User: The target is a Sporosarcina protein-tyrosine-phosphatase: MPIEENANMGEGIEIEEYNNLVKRVERNLLPLAVNGKYMIIEFADQEIPSIALNIFYELQLLGYVPIIANSEINSDFRCNPTKLYRFVAKGALVQIDESSIIGRKGKSVKKFVMKLCKHNLVHFVSSNIDDFADNLFFSKMANNYLRKKFPSHFVNYLQENAKHVRNGDFFHTRTPIKFK

The starting design is an antibody Fv: VH: QVQLVQSGAEVKKPGSSVKVSCKASGGIFSYSVISWVRQAPGQGLEWMGWIDIDDGTTNYAQKFQGRVIITADESSNTAYMELNSLKSEDTAVYYCAKKVYDIRISGSGPFETYRYIWGQGTMVTVSS VL: DIVLTQTPLSLPVSLGDQASISCRSSQSLSQIDGDSILHWYLQKPGQSPKLLIYKVSNRASGVPDRFSGSGSGTDFTLKISRVEAEDLGVYFCSQKRFKSPITFGAGTKLELK

Structure prediction before any mutation:
């Protein structure tokens, strides 16, 4: 029977079927984990469902580290950045698209990304999350902009974090800073 | 698979109230957002309100503010919509609908988004 | 609230005709990445609405390629290249912006002449 609400062509996680998470990870998602450890995750909707923290916790119990992609263009995170802080405080990592840093998604998104960086809520920058292993580095333009705005040790931190994710290595992150 | 099964058709007199139930099965009720939408005969869809089951908050369309009460009972996995002070123009099919959320893992294809699972509808007829 | 205005409200056709339905929004539906949050539903008689097209131009699973959507900003169009009997029914455009109520167009009834 075709299930219209489950007729997606992709291999992602349907939050509404949380009770099947283990089977979905083993069948559909494990080949997509970066070096068997990191899962780069994008929310399909602009509203972050309340169960998402539970899903991320369960993934971590299974040995995976979830990485939130494209949070800078998600309306719920942009309006409620404390939600993103809560994910990071509970072990999630955050990836930012380089186009957001160089301003191709507008000044508002760029300003939000700079705010996230100041709160230690950005762990690496990339250009293509669907093929991360081959797209580890960001452009010269994004690199130059980051080095103008932040100390070199922070830009180096972002670059080293991306390498650790690719290699499946554990690495220490900077402590996230709450929003007032 | 989530299914939404609604209570049966009702015939009501003007001035009375109706309470339509929407029972969810096969999914996670506790984190659901349940919307109520109605459709008068030969007319379009009209959103009435929603309830977030997780924290119990509701949001009502201005047209129905003061007349509609949306509630839920987690022990029975059932949401309710009560419409008070019924008029003949409230004759409609009343639907519950549940928002479907997805997470996309990098490397997978695009996902169908903005989906709802709909109940079968409940005809409410208001006549003297 | 965002108002969606559909035209026409009734569209009589013969089988095999091309059909075109317009939806105009009172506010831009564009998101930051340039996508628009405009969706199309088909409601056949006696049934609940079914998702047809999401985010302007993406066909839902099982939807034939004779259905296509286009538009941006405030103006959107649904086209059916060759109307078949199973395409008859009422078409609704719909949107849900973050923090706003879901709203629907009034519907376009696709019916035989």
């Amino acid at each position: 029977m075709p299930i219209e609400e489950n007729a997606n062509m992709g291999e992602g996680i349907e939050i509404e079927e949380y009770n099947n998470l283990v089977k979905r990870v083993e069948r559909n998602l494990l080949p997509l984990a970066v070096n068997g450890k990191y899962m780069i995750i994008e929310f399909a909707d602009q509203e972050i469902p309340s169960i998402a923290l539970n899903i991320f916790y369960e993934l971590q119990l299974l040995g995976y580290v979830p990485i939130i992609a494209n949070s800078e263009i998600n309306s719920d995170f942009r309006c409620n950045p404390t939600k993103l802080y809560r994910f990071v405080a509970k072990g999630a990592l955050v990836q930012i698209d380089e186009s957001s840093i160089i301003g191709r998604k507008g000044k508002s998104v760029k300003k939000f990304v700079m705010k996230l960086c100041k709160h230690n809520l950005v762990h690496f920058v990339s250009s293509n999350i669907d093929d991360f292993a081959d797209n580890l580095f960001f452009s010269k333009m994004a690199n130059n902009y980051l080095r103008k705005k932040f100390p070199s040790h922070f830009v180096n931190y972002l670059q080293e974090n991306a390498k650790h994710v690719r290699n499946g290595d554990f690495f220490h992150t900077r402590t996230p800073i709450k929003f007032k | 698979q989530v299914q939404l099964v609604q209570s049966g058709a009702e015939v009501k007199k003007p001035g009375s109230s109706v309470k339509v139930s929407c029972k969810a099965s096969g999914g996670i009720f506790s984190y659901s957002v349940i919307s109520w939408v109605r459709q008068a005969p030969g007319q379009g869809l009209e959103w009435m309100g929603w309830i977030d089951i997780d924290d119990g908050t509701t949001n009502y369309a201005q047209k129905f503010q003061g007349r509609v009460i949306i509630t839920a009972d987690e022990s029975s996995n059932t949401a309710y919509m009560e419409l008070n002070s019924l008029k003949s123009e409230d004759t409609a099919v009343y639907y519950c609908a549940k928002k479907v959320y997805d997470i996309r893992i990098s490397g997978s294809g695009p996902f169908e988004t903005y989906r709802y699972i709909w109940g079968q509808g409940t005809m409410v007829t208001v006549s003297s | 609230d965002i108002v969606l205005t559909q035209t026409p409200l009734s569209l009589p056709v013969s089988l095999g005709d091309q059909a075109s339905i317009s939806c105009r929004s009172s506010q831009s539906l564009s998101q930051i990445d340039g996508d628009s949050i405009l969706h199309w539903y088909l409601q056949k008689p006696g049934q609940s609405p079914k998702l047809l097209i999401y985010k302007v131009s993406n066909r839902a699973s099982g939807v034939p390629d004779r259905f296509s959507g286009s538009g941006s900003g405030t103006d959107f169009t649904l086209k059916i290249s060759r109307v078949e009997a199973e395409d008859l029914g009422v078409y609704f455009c719909s949107q849900k912006r973050f923090k706003s109520p879901i709203t629907f167009g009034a519907g376009t009834k696709l019916e035989l002449k």

How does it sit?

Expert: With each chain numbered sequentially, VH CDR-H3 pairs its backbone with target Ile13, Ile15, Ile40 and Glu42, amid hydrophobic and acidic side chains. CDR-H1 meets target Ser50 and Ile51, while VL reaches target Glu47 and the helix around Asp76. Structures and outcomes alike are computed rather than measured, with each effect drawn from comparing modelled interfaces.

User: VH Val100 touches target Glu14, and VH Ser106 hydrogen-bonds to the backbone of target Ile40 and Ile129. How do VH V100I and S106R change affinity?

Expert: They are predicted to raise it, making this the current lead. Ile100 contacts target Glu16, while Arg106 keeps the Ile40 pairing and adds a salt bridge to target Glu42 and a hydrogen bond to Asn128. Positive charge plausibly suits this acidic patch, though either change could be responsible.

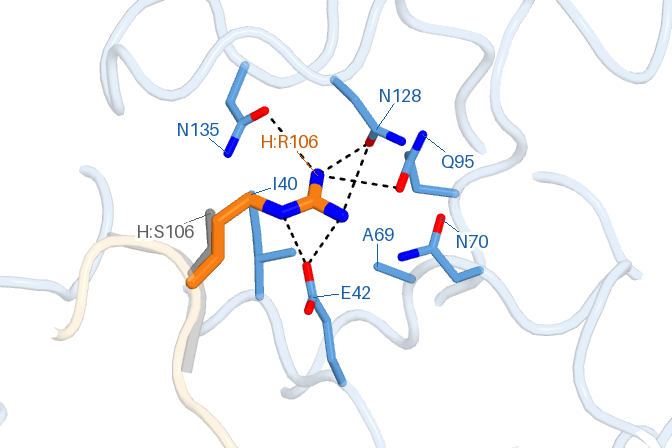
VH S106R, old side chain gray and new orange, with target Ile40, Glu42 and Asn128 in blue. The close-ups each come from a single predicted structure, whose polar contacts are dashed; the text counts only contacts that most of the models share.

User: VH Tyr31 touches target Ser50 and Ile51 and hydrogen-bonds to Asn54; VH Ser108 touches target Glu11. Is Y31F with S108F an upgrade or a downgrade?

Expert: A predicted downgrade. Phe108 pairs with the backbone of target Met9 and Gly10, but Phe31 lacks the hydroxyl that reaches Asn54, which may contribute.

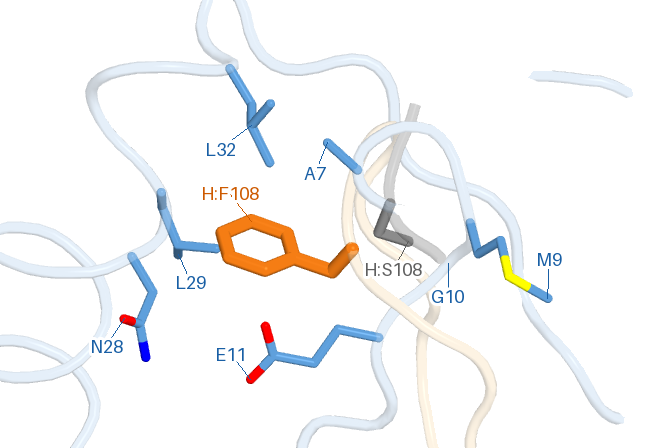
VH S108F near target Met9, Gly10 and Glu11.

User: VH Ile103 nestles among target Ile15, Ile41, Phe43 and Ile55; VL Lys96 salt-bridges target Glu47. Can VH I103W with VL K96S out-bind the current lead?

Expert: No, it is predicted to fall short. Trp103 keeps those contacts and reaches target Leu21, but Ser96 loses the bridge. Either bulk or lost charge could cost.

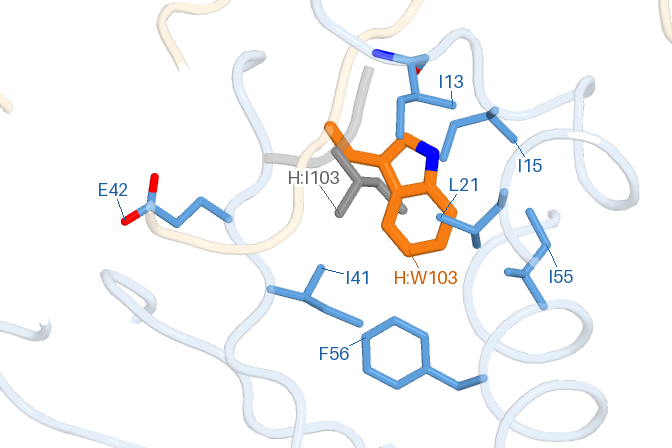
VH I103W among target Ile15, Leu21 and Ile41.

User: VH Gly27 grazes target Glu16; VH Ile105 contacts target Ile13, Leu29, Leu32 and Met39. What is the net effect of G27I with I105V?

Expert: No net effect is predicted, so the lead stays. Ile27 rests against Glu16, perhaps offsetting the shorter Val105, which keeps only the leucines.

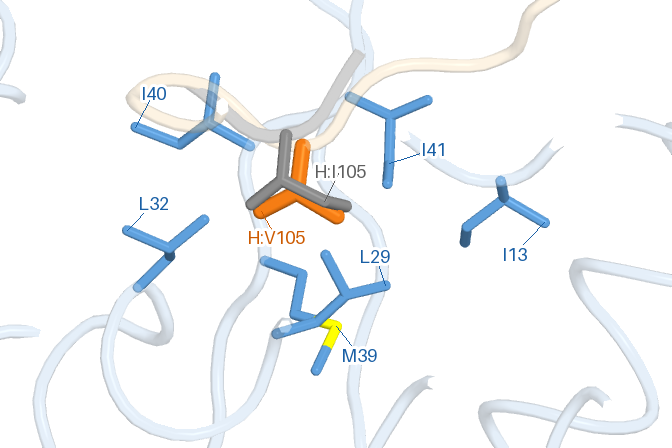
VH I105V beside target Leu29 and Leu32.

User: VH Arg106 and Arg115 salt-bridge target Glu42 and Glu14, respectively. Which way does binding move with R106K and R115N?

Expert: Downward, in the prediction. Lys106 retains its backbone pairing, but both bridges disappear, a likely cost on this acidic surface.

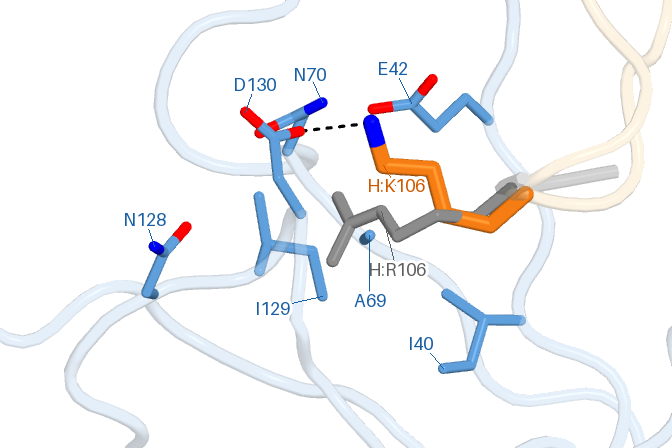
VH R106K near target Ile40, Glu42 and Asp130.

User: VH Tyr116 has no stable target contact. How does Y116K affect affinity when paired with VH Y31F, beside target Asn54?

Expert: It is predicted to lower it sharply. No reliable pose emerges, so contacts cannot explain why.

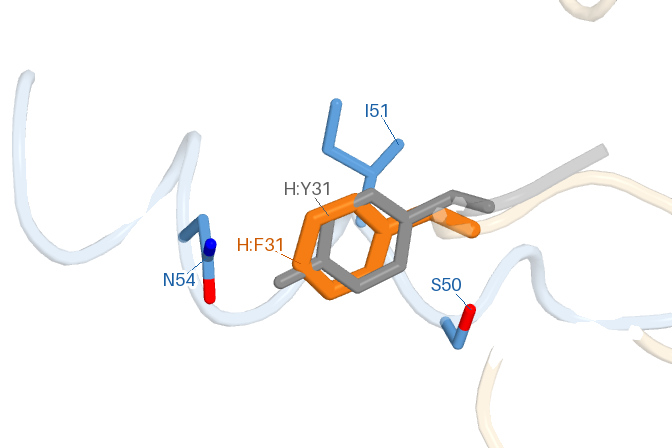
VH Y31F with target Ser50, Ile51 and Asn54.

User: VH Ile103 occupies the hydrophobic pocket, and VH Ser108 meets target Glu11. Is I103Q with S108E an upgrade or a downgrade?

Expert: A large predicted downgrade, without a dependable pose. Burying a polar group and adding an acid near Glu11 are both possible causes.

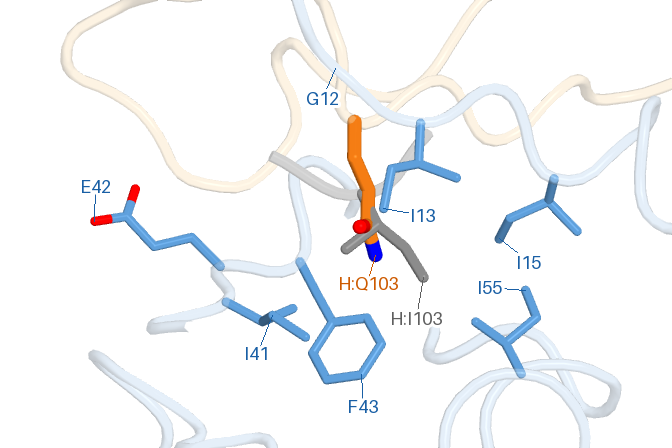
VH I103Q, laid onto the earlier design's pose, among target Ile15, Ile41 and Phe43.

User: VL Phe98 lies against target Glu47, Ser75, Asp76 and Cys79; VH Ile117 has no lasting contact. Can VH I117N with VL F98N out-bind the lead?

Expert: No, its predicted binding is weaker. Asn98 only skims that patch, suggesting lost packing, though Asn117, still without a partner, could act indirectly.

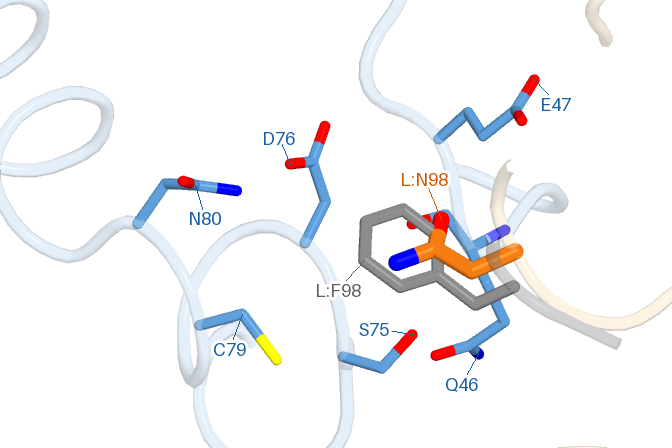
VL F98N near target Glu47, Ser75 and Asp76.

User: VH Gly27 and Ser108 sit by target Glu16 and Glu11, respectively. What is the net effect of G27K with S108G?

Expert: A large predicted loss, with a shifted pose. Lys27 merely brushes target Glu14 and Glu16, and Gly108 leaves Glu11. Glycine may loosen the loop.

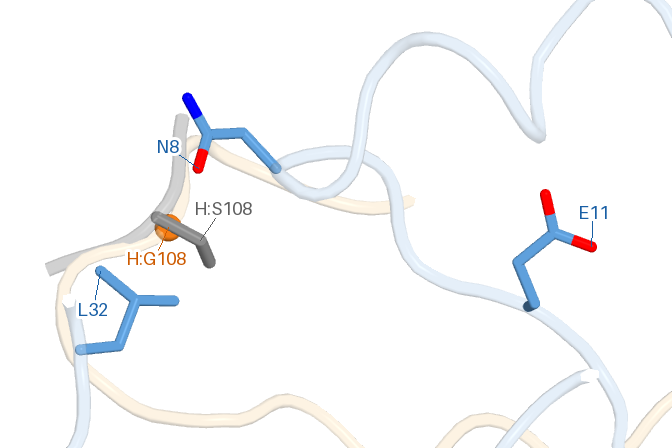
VH S108G with target Asn8, Glu11 and Leu32.

User: VH Tyr31 bonds to target Asn54, and VH Arg115 to target Glu14. Where does binding go with Y31W and R115L?

Expert: Down, as modelled. Trp31 keeps only target Ile51, and Leu115 grazes target Ala7. The missing polar interactions probably matter.

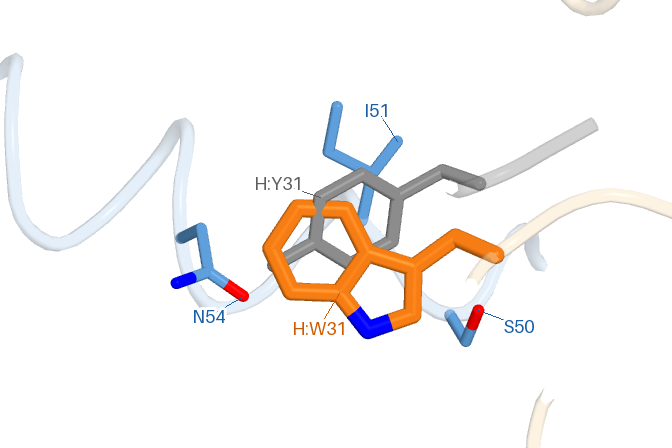
VH Y31W beside target Ser50, Ile51 and Asn54.

User: How does affinity respond to VH Y31L, at that same helix, with VH Y116F, which replaces a tyrosine lacking steady contacts?

Expert: It is expected to fall. Leu31 holds only target Ile51, and Phe116 gains no partner. Tyrosine seems to suit VH position 31, though no step changes it alone.

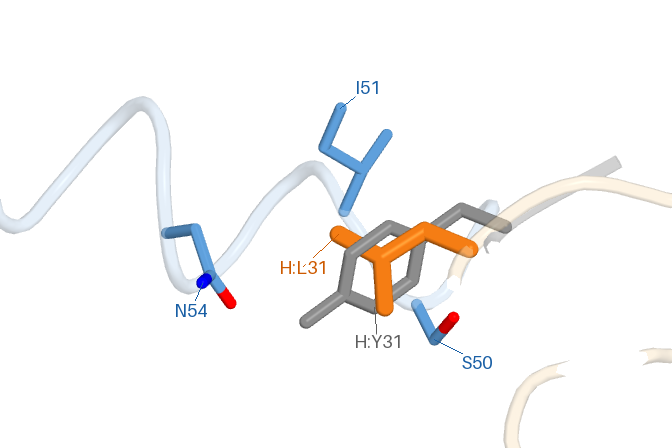
VH Y31L beside target Ser50, Ile51 and Asn54.

User: VH Ile28 touches target Tyr18 and Ile51 and hydrogen-bonds to Glu16; VH Arg104 pairs backbones with target Glu42. Is I28Y with R104F an upgrade or a downgrade?

Expert: A steep predicted downgrade. Tyr28 retains only Tyr18, while Phe104 keeps the pairing but removes a positive charge among acids. Either could hurt.

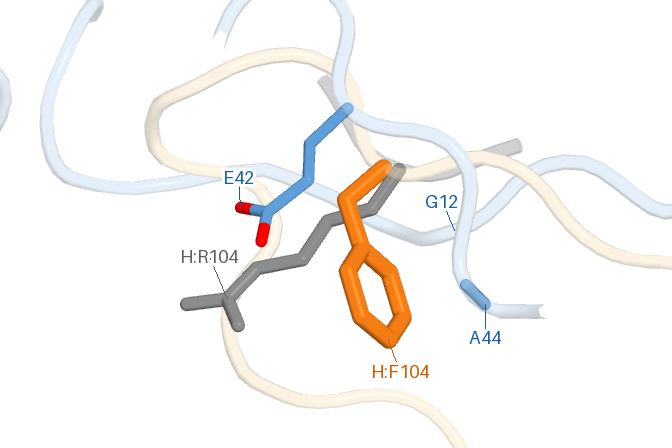
VH R104F near target Glu42 and Ala44.

User: VH Gly107 brushes target Leu32 and Phe132; VL Phe98 covers the patch around target Asp76. Can VH G107P with VL F98L out-bind the lead?

Expert: No, it falls short in the prediction. Pro107 meets target Asp130, and Leu98 keeps the same partners. Several VH contacts with target Glu16 vanish, perhaps through loop rearrangement.

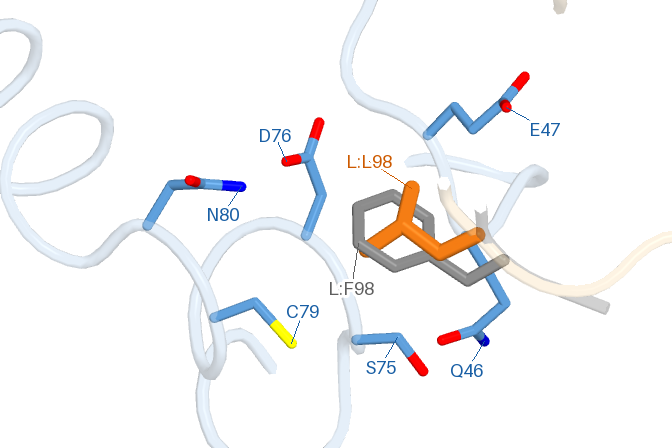
VL F98L with target Glu47, Asp76 and Cys79.

User: VH Ile100 rests on target Glu16. What is the net effect of reverting it, I100V, alongside VL F98L?

Expert: A large computed loss. Leu98 again keeps its partners, but Val100 scarcely reaches Glu16. Since the previous step shares F98L and loses less, Ile100 may be valuable.

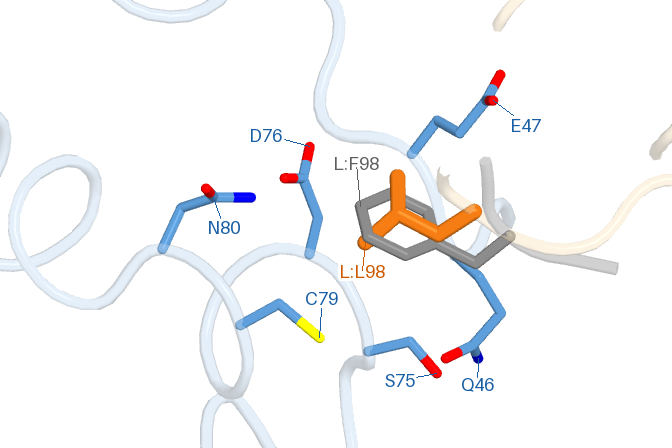
VL F98L near target Glu47, Ser75 and Asp76.

User: VH Asp102 lies close to target Glu14; VH Glu112 has no stable contact. Which direction does binding move with D102S and E112T?

Expert: Upward, by prediction, and this becomes the current lead. Ser102 makes backbone hydrogen bonds with target Ala44 and Asp45, Thr112 stays unengaged, and VH Arg104 regains a bridge to target Asp130. Removing acids probably eases repulsion, though neither change is isolated.

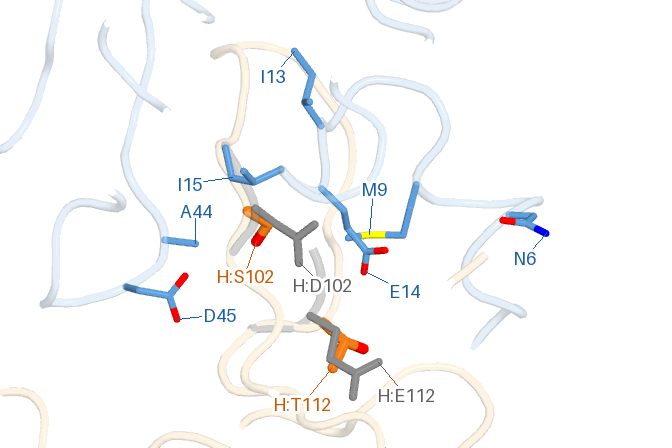
VH D102S and E112T with target Glu14, Ala44 and Asp45.

User: VH Tyr101 lies against target Ile15, Asp45 and Pro49; VH Gly109 grazes target Met9. How do Y101R and G109S change affinity?

Expert: They are predicted to lower it greatly. Arg101 keeps its backbone bond to Ile15 but loses the packing there, Ser109 meets target Gly10, and VH Arg106 loses its bridge to target Glu42. Added charge apparently cannot make up for this.

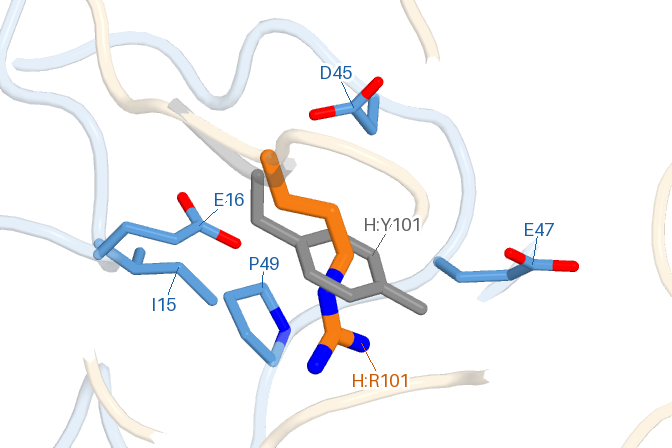
VH Y101R near target Ile15, Asp45 and Pro49.

User: VH Ile105 contacts target Leu29, Leu32, Met39 and Ile41; VH Pro110 has no steady partner. Is I105Y with P110A an upgrade or a downgrade?

Expert: A major predicted downgrade. The pose shifts: Tyr105 moves to target Glu11, and Ala110 pairs with target Ile40 and Glu42. Tyrosine may be too large, or proline may be needed to shape the loop.

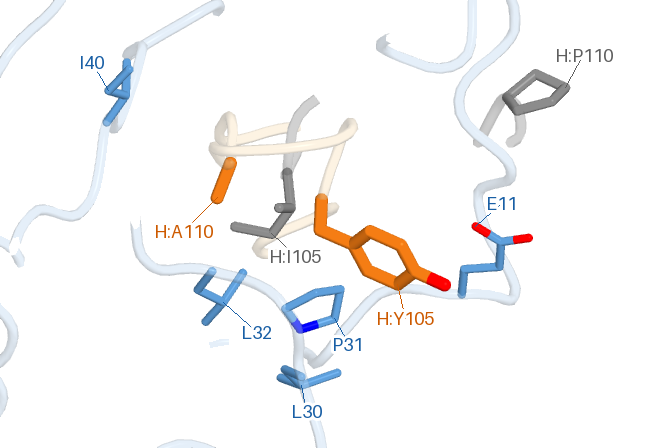
VH I105Y and P110A, with the old binder laid onto the new pose, near target Glu11, Leu32 and Ile40.

User: Which design comes out best?

Expert: The predicted best carries VH V100I, D102S, S106R and E112T: VH: QVQLVQSGAEVKKPGSSVKVSCKASGGIFSYSVISWVRQAPGQGLEWMGWIDIDDGTTNYAQKFQGRVIITADESSNTAYMELNSLKSEDTAVYYCAKKIYSIRIRGSGPFTTYRYIWGQGTMVTVSS VL: DIVLTQTPLSLPVSLGDQASISCRSSQSLSQIDGDSILHWYLQKPGQSPKLLIYKVSNRASGVPDRFSGSGSGTDFTLKISRVEAEDLGVYFCSQKRFKSPITFGAGTKLELK

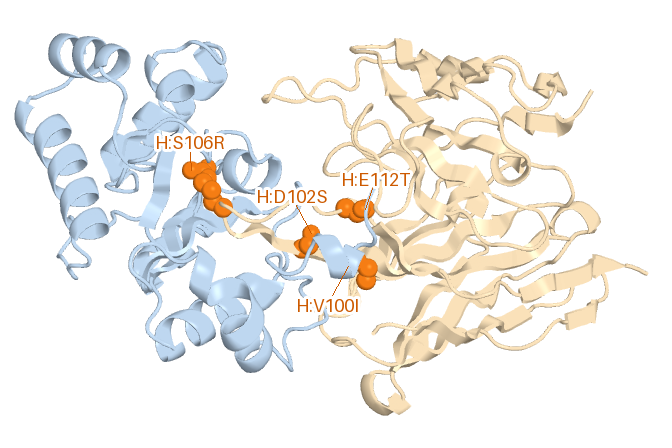
The final complex, target pale blue and binder pale orange, with side chains that differ from the start as orange spheres.

User: What does this target want from a binder?

Expert: The predictions favor a CDR-H3 that pairs its backbone with the target's, with hydrophobic VH Ile100, Tyr101, Ile103 and Ile105 for packing. They favor VH Arg104, Arg106 and Arg115 and VL Lys96 facing the target's acids, and small neutral residues at VH 102 and 112. Aromatic VH Tyr31 and VL Phe98, along with VH Ile28, hold the flanks.

They disfavor adding acids to CDR-H3, removing salt bridges, and putting polar or oversized side chains in the hydrophobic pockets. Because every step pairs changes, each single-position preference remains an inference.